Client: The target is the heme utilization cytosolic carrier protein HutX from Fusobacteriaceae.

Target sequence: MKNKINEILVNDEKASLNKIAKELDISMIEVLREAPTVKKYDIEKIDDLFDILRGWEKVFLLVITPSFVLEIQDKFPKGFYAHGFLNFHDKNSTIGGHLSVGKIKEIFLVKDIMFGRESYSIKFFGEDEKEIFAVYVPRNEKKELIEECLESFKSL

Starting minibinder: SEKEKKFLRSMAVDLLVVLINALKVRPNSKEAQDQLKRLIRILEESGIFSEKEIEEMIKEADEDEQLKHFPGFGPEDFLEDIEKKVEKIKSQ

Modelled complex:
Amino acid sequence: MKNKINEILVNDEKASLNKIAKELDISMIEVLREAPTVKKYDIEKIDDLFDILRGWEKVFLLVITPSFVLEIQDKFPKGFYAHGFLNFHDKNSTIGGHLSVGKIKEIFLVKDIMFGRESYSIKFFGEDEKEIFAVYVPRNEKKELIEECLESFKSL
Amino acid sequence: SEKEKKFLRSMAVDLLVVLINALKVRPNSKEAQDQLKRLIRILEESGIFSEKEIEEMIKEADEDEQLKHFPGFGPEDFLEDIEKKVEKIKSQ
């Protein structure tokens, strides 16, 4: 599988991950596990990761369900563990909620290209091998990637 | 160049997928109709793709059922990107 993904990228270095999944007739998580443009992040360090995100000017957060993808740009919130959840509550962010961290099984650091544009995201997958939510490197009002956040992403 | 043409093709097909599937859900969307017509006109007037190549791109997009999203961007943004790419290729 990894060799087939590499062959596509050698012939089209700007192929999107969606295109690779379609050409090989495999799931997106199967692509993310093998693609050279994707790194795994150690799930045991998830709290460190969230602390890094809190240092960003903002995040572009996507919460993904079968029928609704919510897109929010704001500061990544502070949180505290209680009652089996990481509880997001922060006066400096409109993002709030309750995250069952134990249900997150894989974290991917993803460089992708689609519509001719690069994107950089942290994708969180559950036990069902479905994407739960993602954090994208944010853009300014000119739709340019915010450099400090991009450099932070690249150092993960 | 062939690399630039291939990249432009990929950009255009991604947007064709979005617009064609939008019209499958809402056939009377004037906005989606106008955007699709504009995209096809850009490709036809570019001189970069033959009529047959454009028909192949449309067929490929029509057969693609994948949901494609790119946070913070809509079809007008991608139309502008495609126009700029066409102009860049033609200036070479």

Consultant: The structures and binding effects discussed here, however plausible, are computed predictions rather than measurements.

Client: What does F7M do in the binder's first helix?

Consultant: The mutant ranks about level with the starting design, which remains the parent. F7 lies against the target's K14, I113 and G116, while methionine keeps only K14. The ring's extra contacts appear to count for little.

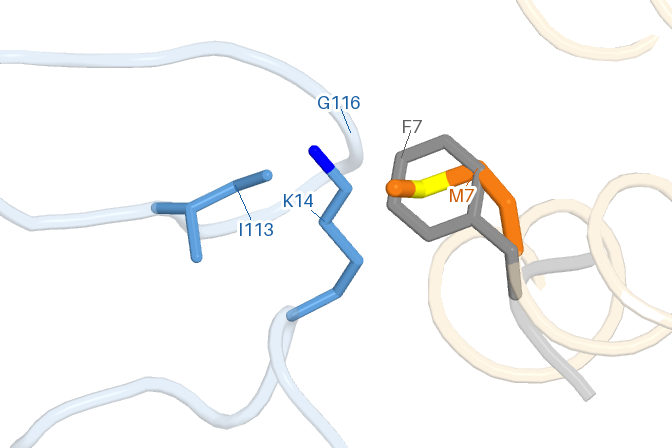
F7M beside target K14, I113 and G116, with the old side chain gray, the new one orange and target residues blue. Here and below, any dashes link polar atoms that lie close in one sampled model; a bond that most other predictions lack is treated as absent in the text.

Client: And F7H together with F70Y, in the binder's loop?

Consultant: The predicted effect is negative, so neither is kept. H7 retains only target K14. F70 rests against target M114, F115, R117 and S119, but tyrosine merely grazes M114, and binder D14 loses its hydrogen bond to the target's F115 backbone. I suspect position 70, though the pair cannot separate the effects.

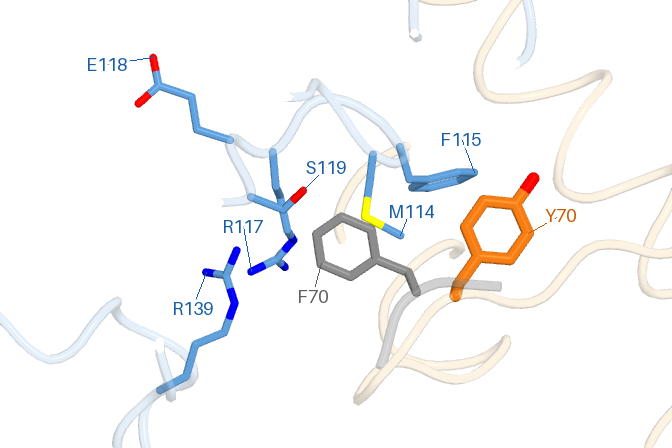
F70Y with target M114, F115, R117 and S119.

Client: What about P71V, next along the loop?

Consultant: It ranks lower, and proline stays. P71 sits against a hydrophobic patch formed by target F60, L62 and Y136. Valine touches all of these and adds E71, so lost contacts are not the explanation. Proline's ring restricts the backbone and may hold the loop in shape.

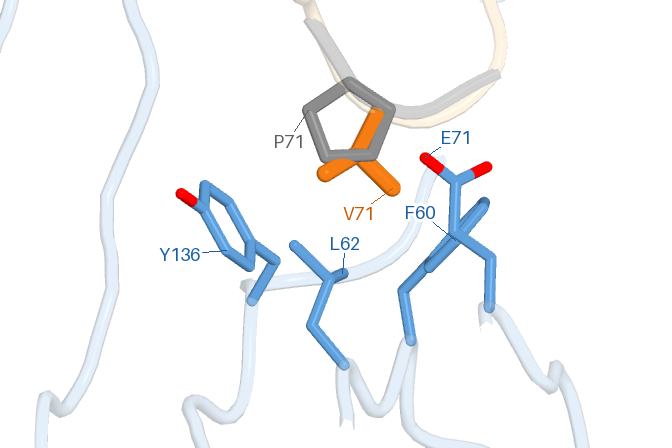
P71V with target F60, L62, E71 and Y136.

Client: How does H69I fare in the same loop?

Consultant: This mutant is expected to be a stronger binder and becomes the parent. Histidine only brushes target L62 and M114. Isoleucine also comes near target V69, E71 and Y136, though every contact remains light. A branched, nonpolar side chain probably suits this largely hydrophobic surface better.

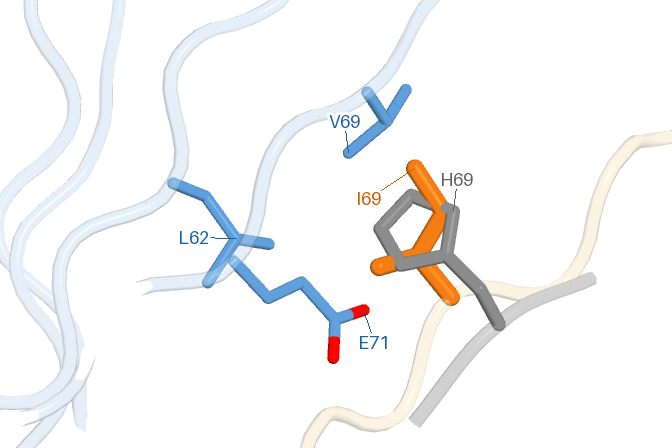
H69I with target L62, V69 and E71.

Client: What happens with F7L on that parent?

Consultant: The predicted effect is neutral, and the parent is unchanged. Leucine gives up target I113 and only skims K14 and G116. As with methionine, the aromatic ring seems dispensable.

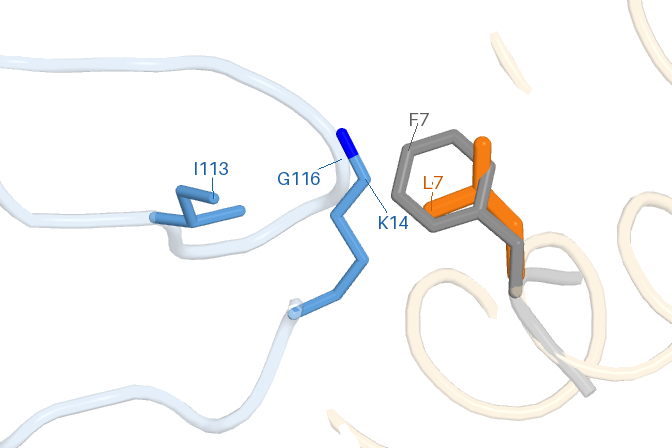
F7L with target K14, I113 and G116.

Client: And L15V, further along the first helix?

Consultant: It ranks much the same, so leucine stays. L15 is at the fringe of target F115, and valine makes fuller contact with that ring. Both are nonpolar, and the closer fit brings no evident gain.

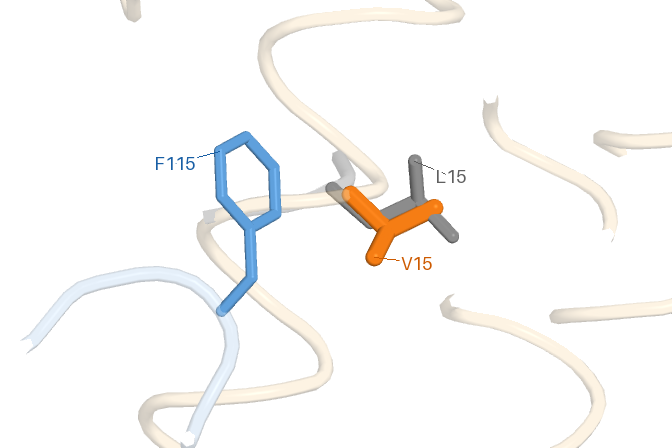
L15V with target F115.

Client: Suppose F7L is combined with S10N.

Consultant: The pair ranks higher, and both substitutions enter the parent. L7 leans on target K14. S10 hardly reaches that lysine, whereas the longer asparagine hydrogen-bonds to target D12 and K19, its amide being both donor and acceptor. Since F7L alone is neutral on the same parent, S10N probably supplies the gain, perhaps with help from the leucine.

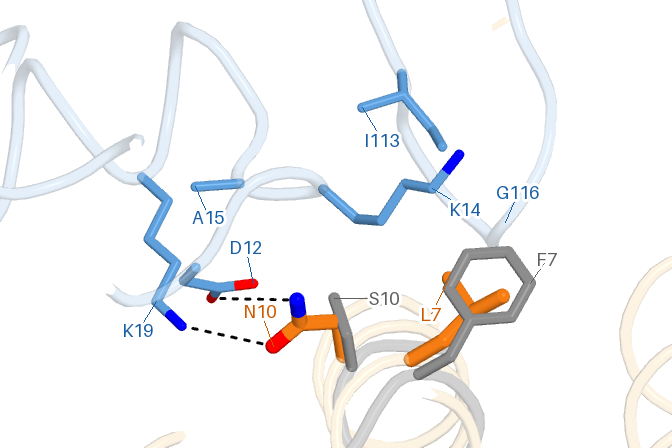
F7L and S10N with target D12, K14, A15 and K19.

Client: What about N10S with Q66F, in the loop?

Consultant: A weaker binder is expected, and the parent stands. Serine gives up the hydrogen bonds to target D12 and K19. Q66 hydrogen-bonds to the backbone of target N18, while phenylalanine can only rest against that residue. Binder K6 also loses target D12, although binder D64 gains a salt bridge to target K22. Either substitution could be responsible.

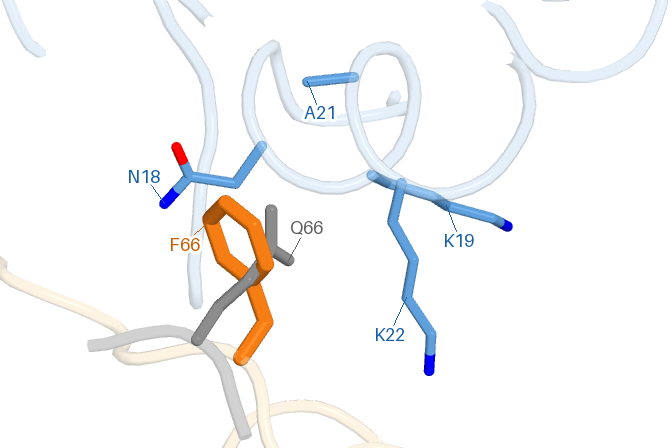
Q66F with target N18, K19, A21 and K22.

Client: What does K68Y do in the loop?

Consultant: Its predicted effect is positive, and it is carried forward. K68 lies along target M114 and F115. Tyrosine keeps both and extends to target N18, and binder Q66 gains a further hydrogen bond to N18. A broad ring plausibly covers these nonpolar side chains better than a flexible, charged lysine.

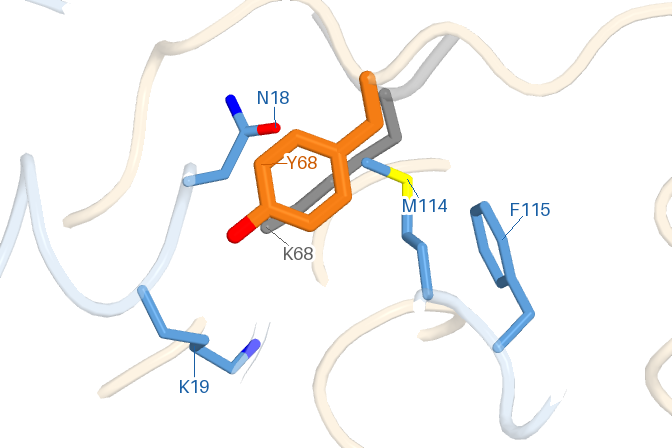
K68Y with target N18, K19, M114 and F115.

Client: And Y68D with P71N?

Consultant: That mutant ranks far lower and is dropped. D68 hydrogen-bonds to target N18 and still touches M114, but leaves F115. N71 keeps proline's neighbors and adds a hydrogen bond to target Y136. Meanwhile, binder D14 and Q66 lose their hydrogen bonds to target F115 and N18. Polar groups may be poorly suited to these hydrophobic surfaces, but the cost cannot be assigned to either substitution.

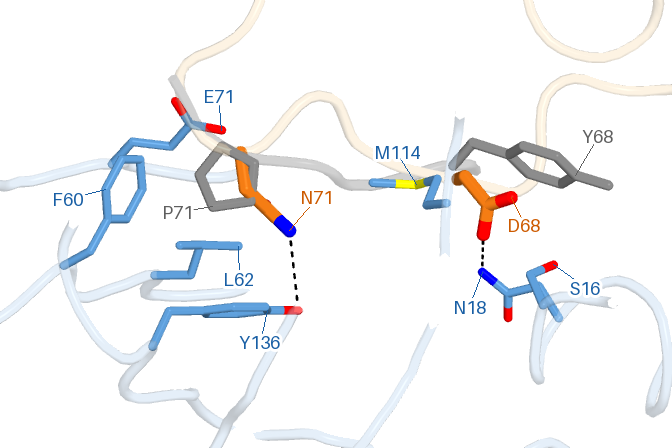
Y68D and P71N with target N18, F60, L62, M114 and Y136.

Client: How about F70R?

Consultant: The predicted effect is strongly negative, so phenylalanine stays. In this parent, F70 nestles among target M114, F115, R117, E118, S119 and R139. Arginine retains only F115, and binder Q66 loses its bond to the target's N18 backbone. The site appears to need a nonpolar ring, and the target's arginines may also repel a positive charge.

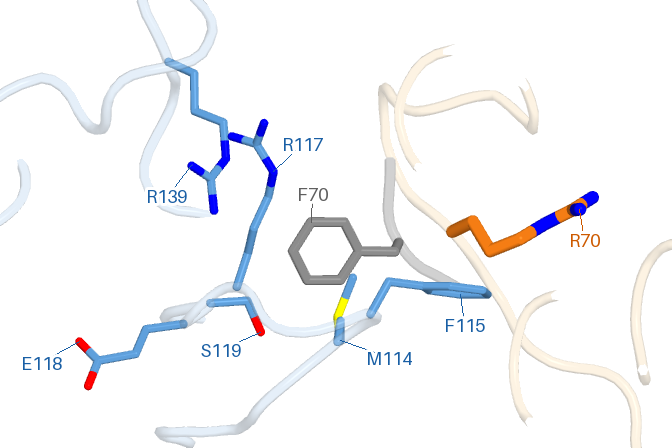
F70R with target M114, F115, R117, E118, S119 and R139.

Client: What comes of P71H?

Consultant: It is expected to be a much weaker binder and is not kept. Histidine touches target F60, L62 and Y136 just as proline does, so the contacts do not account for the drop. Like the valine result, it suggests that proline's compact shape or backbone constraint matters.

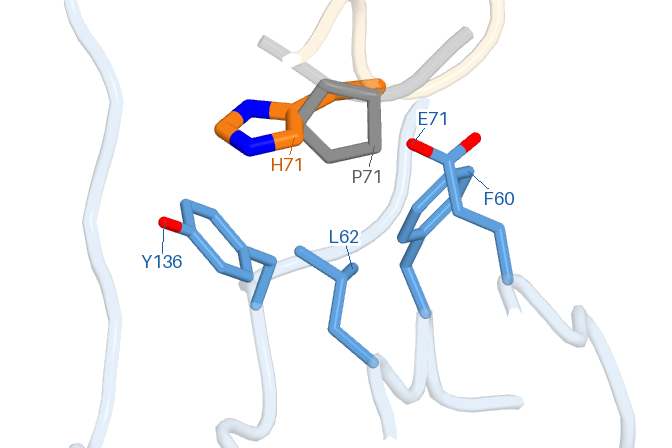
P71H with target F60, L62, E71 and Y136.

Client: And P71F with K3S, near the start of the binder?

Consultant: Together they rank far below the parent, which is retained. Serine loses K3's salt bridge to target E13. F71 meets the same patch as proline, while binder Q66 comes away from target N18 and binder K6 from target D12. Losing proline may be enough to explain this, but the salt bridge could contribute.

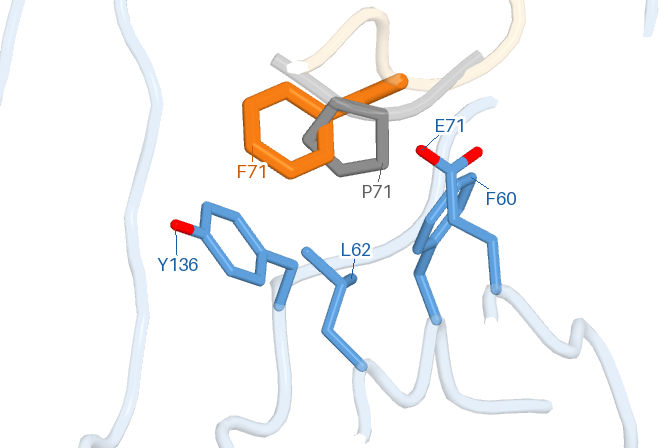
P71F with target F60, L62, E71 and Y136.

Client: What is the effect of F73E in the loop?

Consultant: It is predicted to be negative, so F73 stays. The ring lies against target R117, R139 and K143. Glutamate forms salt bridges with R117 and K143 but loses R139. Binder G72 also shifts its backbone hydrogen bond from target K143 to E71, and binder F70 loses target M114. Exposed salt bridges compete with water and may not make up for a ring lying along these long side chains.

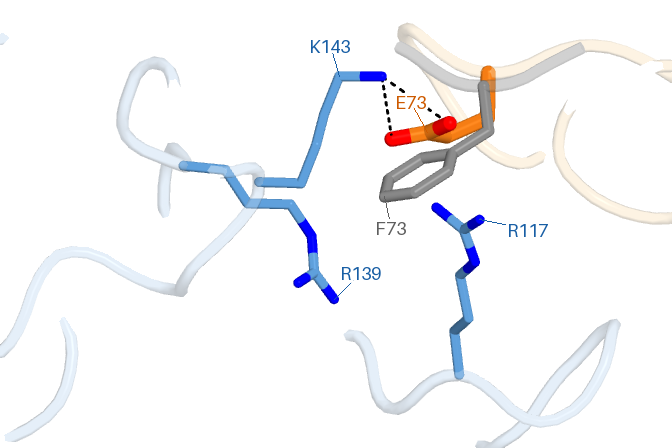
F73E with target R117, R139 and K143.

Client: What about N10F?

Consultant: No real change in binding is expected, and asparagine stays. In the current parent, N10 hydrogen-bonds to target D12. Phenylalanine trades that bond for contact with target D12, K14 and A15. Reaching the target, which serine scarcely does, may matter more than the particular chemistry.

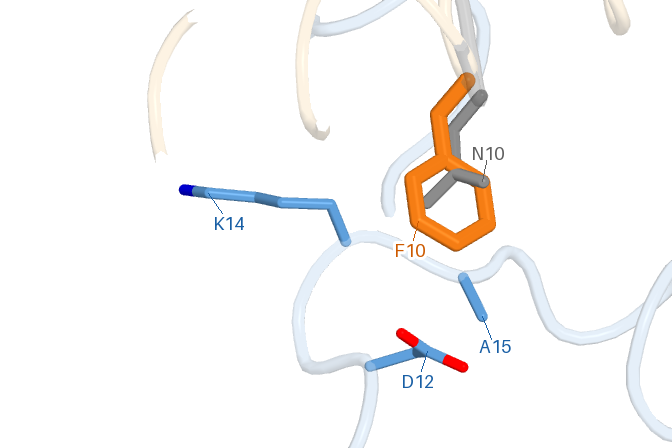
N10F with target D12, K14 and A15.

Client: And F70Y on its own?

Consultant: It ranks much lower and is set aside. Tyrosine keeps target M114 and R117 and hydrogen-bonds to the R117 backbone, but loses F115, E118, S119 and R139. Binder D14 and V18 also lose their interactions with target F115, and binder Q66 its bond to the target's N18 backbone. The site seems unable to take the hydroxyl without rearranging, which could also explain the earlier result with F7H.

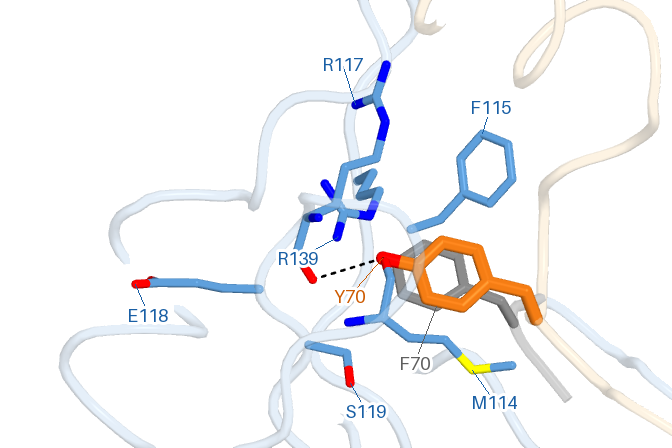
F70Y with target M114, F115, R117, E118, S119 and R139.

Client: What does F78M do in the binder's fourth helix?

Consultant: The predicted effect is large and negative, so the parent is kept. Both side chains touch target F115, but with methionine, binder D14 and V18 lose their interactions with it, and binder Q66 loses its bond to the target's N18 backbone. A few contacts appear elsewhere, evidently without compensating. The rigid ring may support the pocket that receives target F115.

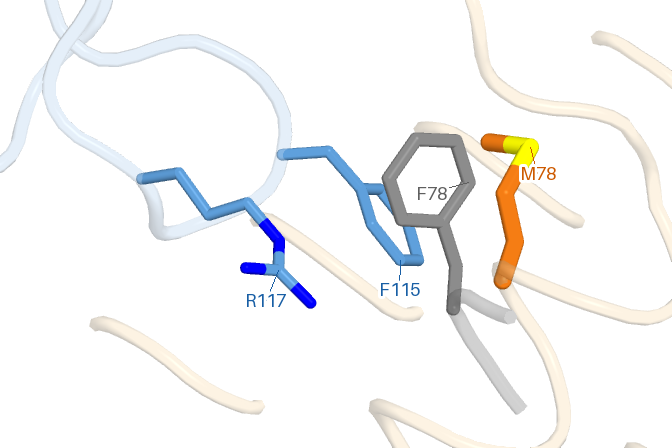
F78M with target F115 and R117.

Client: Which design comes out best overall?

Consultant: The one carrying F7L, S10N, K68Y and H69I. It ranks far higher than the starting design, and its interface is predicted with confidence.

Final sequence: SEKEKKLLRNMAVDLLVVLINALKVRPNSKEAQDQLKRLIRILEESGIFSEKEIEEMIKEADEDEQLYIFPGFGPEDFLEDIEKKVEKIKSQ

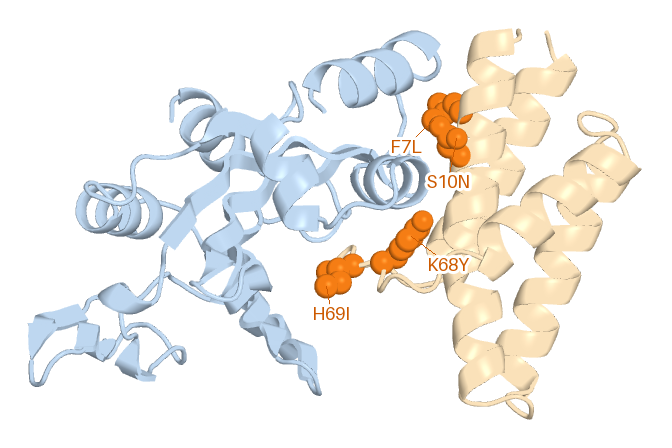
The whole final complex, with the target pale blue, the binder pale orange and side chains that differ from the start as orange spheres.

Client: So what does this target want from a binder?

Consultant: The predictions favor a largely nonpolar pocket around target F115, formed by binder M11, L15, V18, Y68, F70 and F78, with D14 hydrogen-bonding to the F115 backbone. In the binder's loop, they favor tyrosine at 68, isoleucine at 69, phenylalanine at 70, proline at 71 against target F60, L62 and Y136, and phenylalanine at 73 along the target's basic side chains.

Polar contacts surround this core in the model. Binder Q66 hydrogen-bonds to target N18, and binder K3, D77 and D81 pair with target E13, K143 and R117 respectively, though none of these is tested alone. The first helix allows some freedom: phenylalanine, methionine or leucine at 7, asparagine or phenylalanine at 10, and leucine or valine at 15.

The predictions argue against replacing P71, putting a hydroxyl or positive charge at 70, or exchanging the rings at 73 and 78 for glutamate and methionine. New hydrogen bonds and salt bridges are not favored when they come at the expense of this snug fit.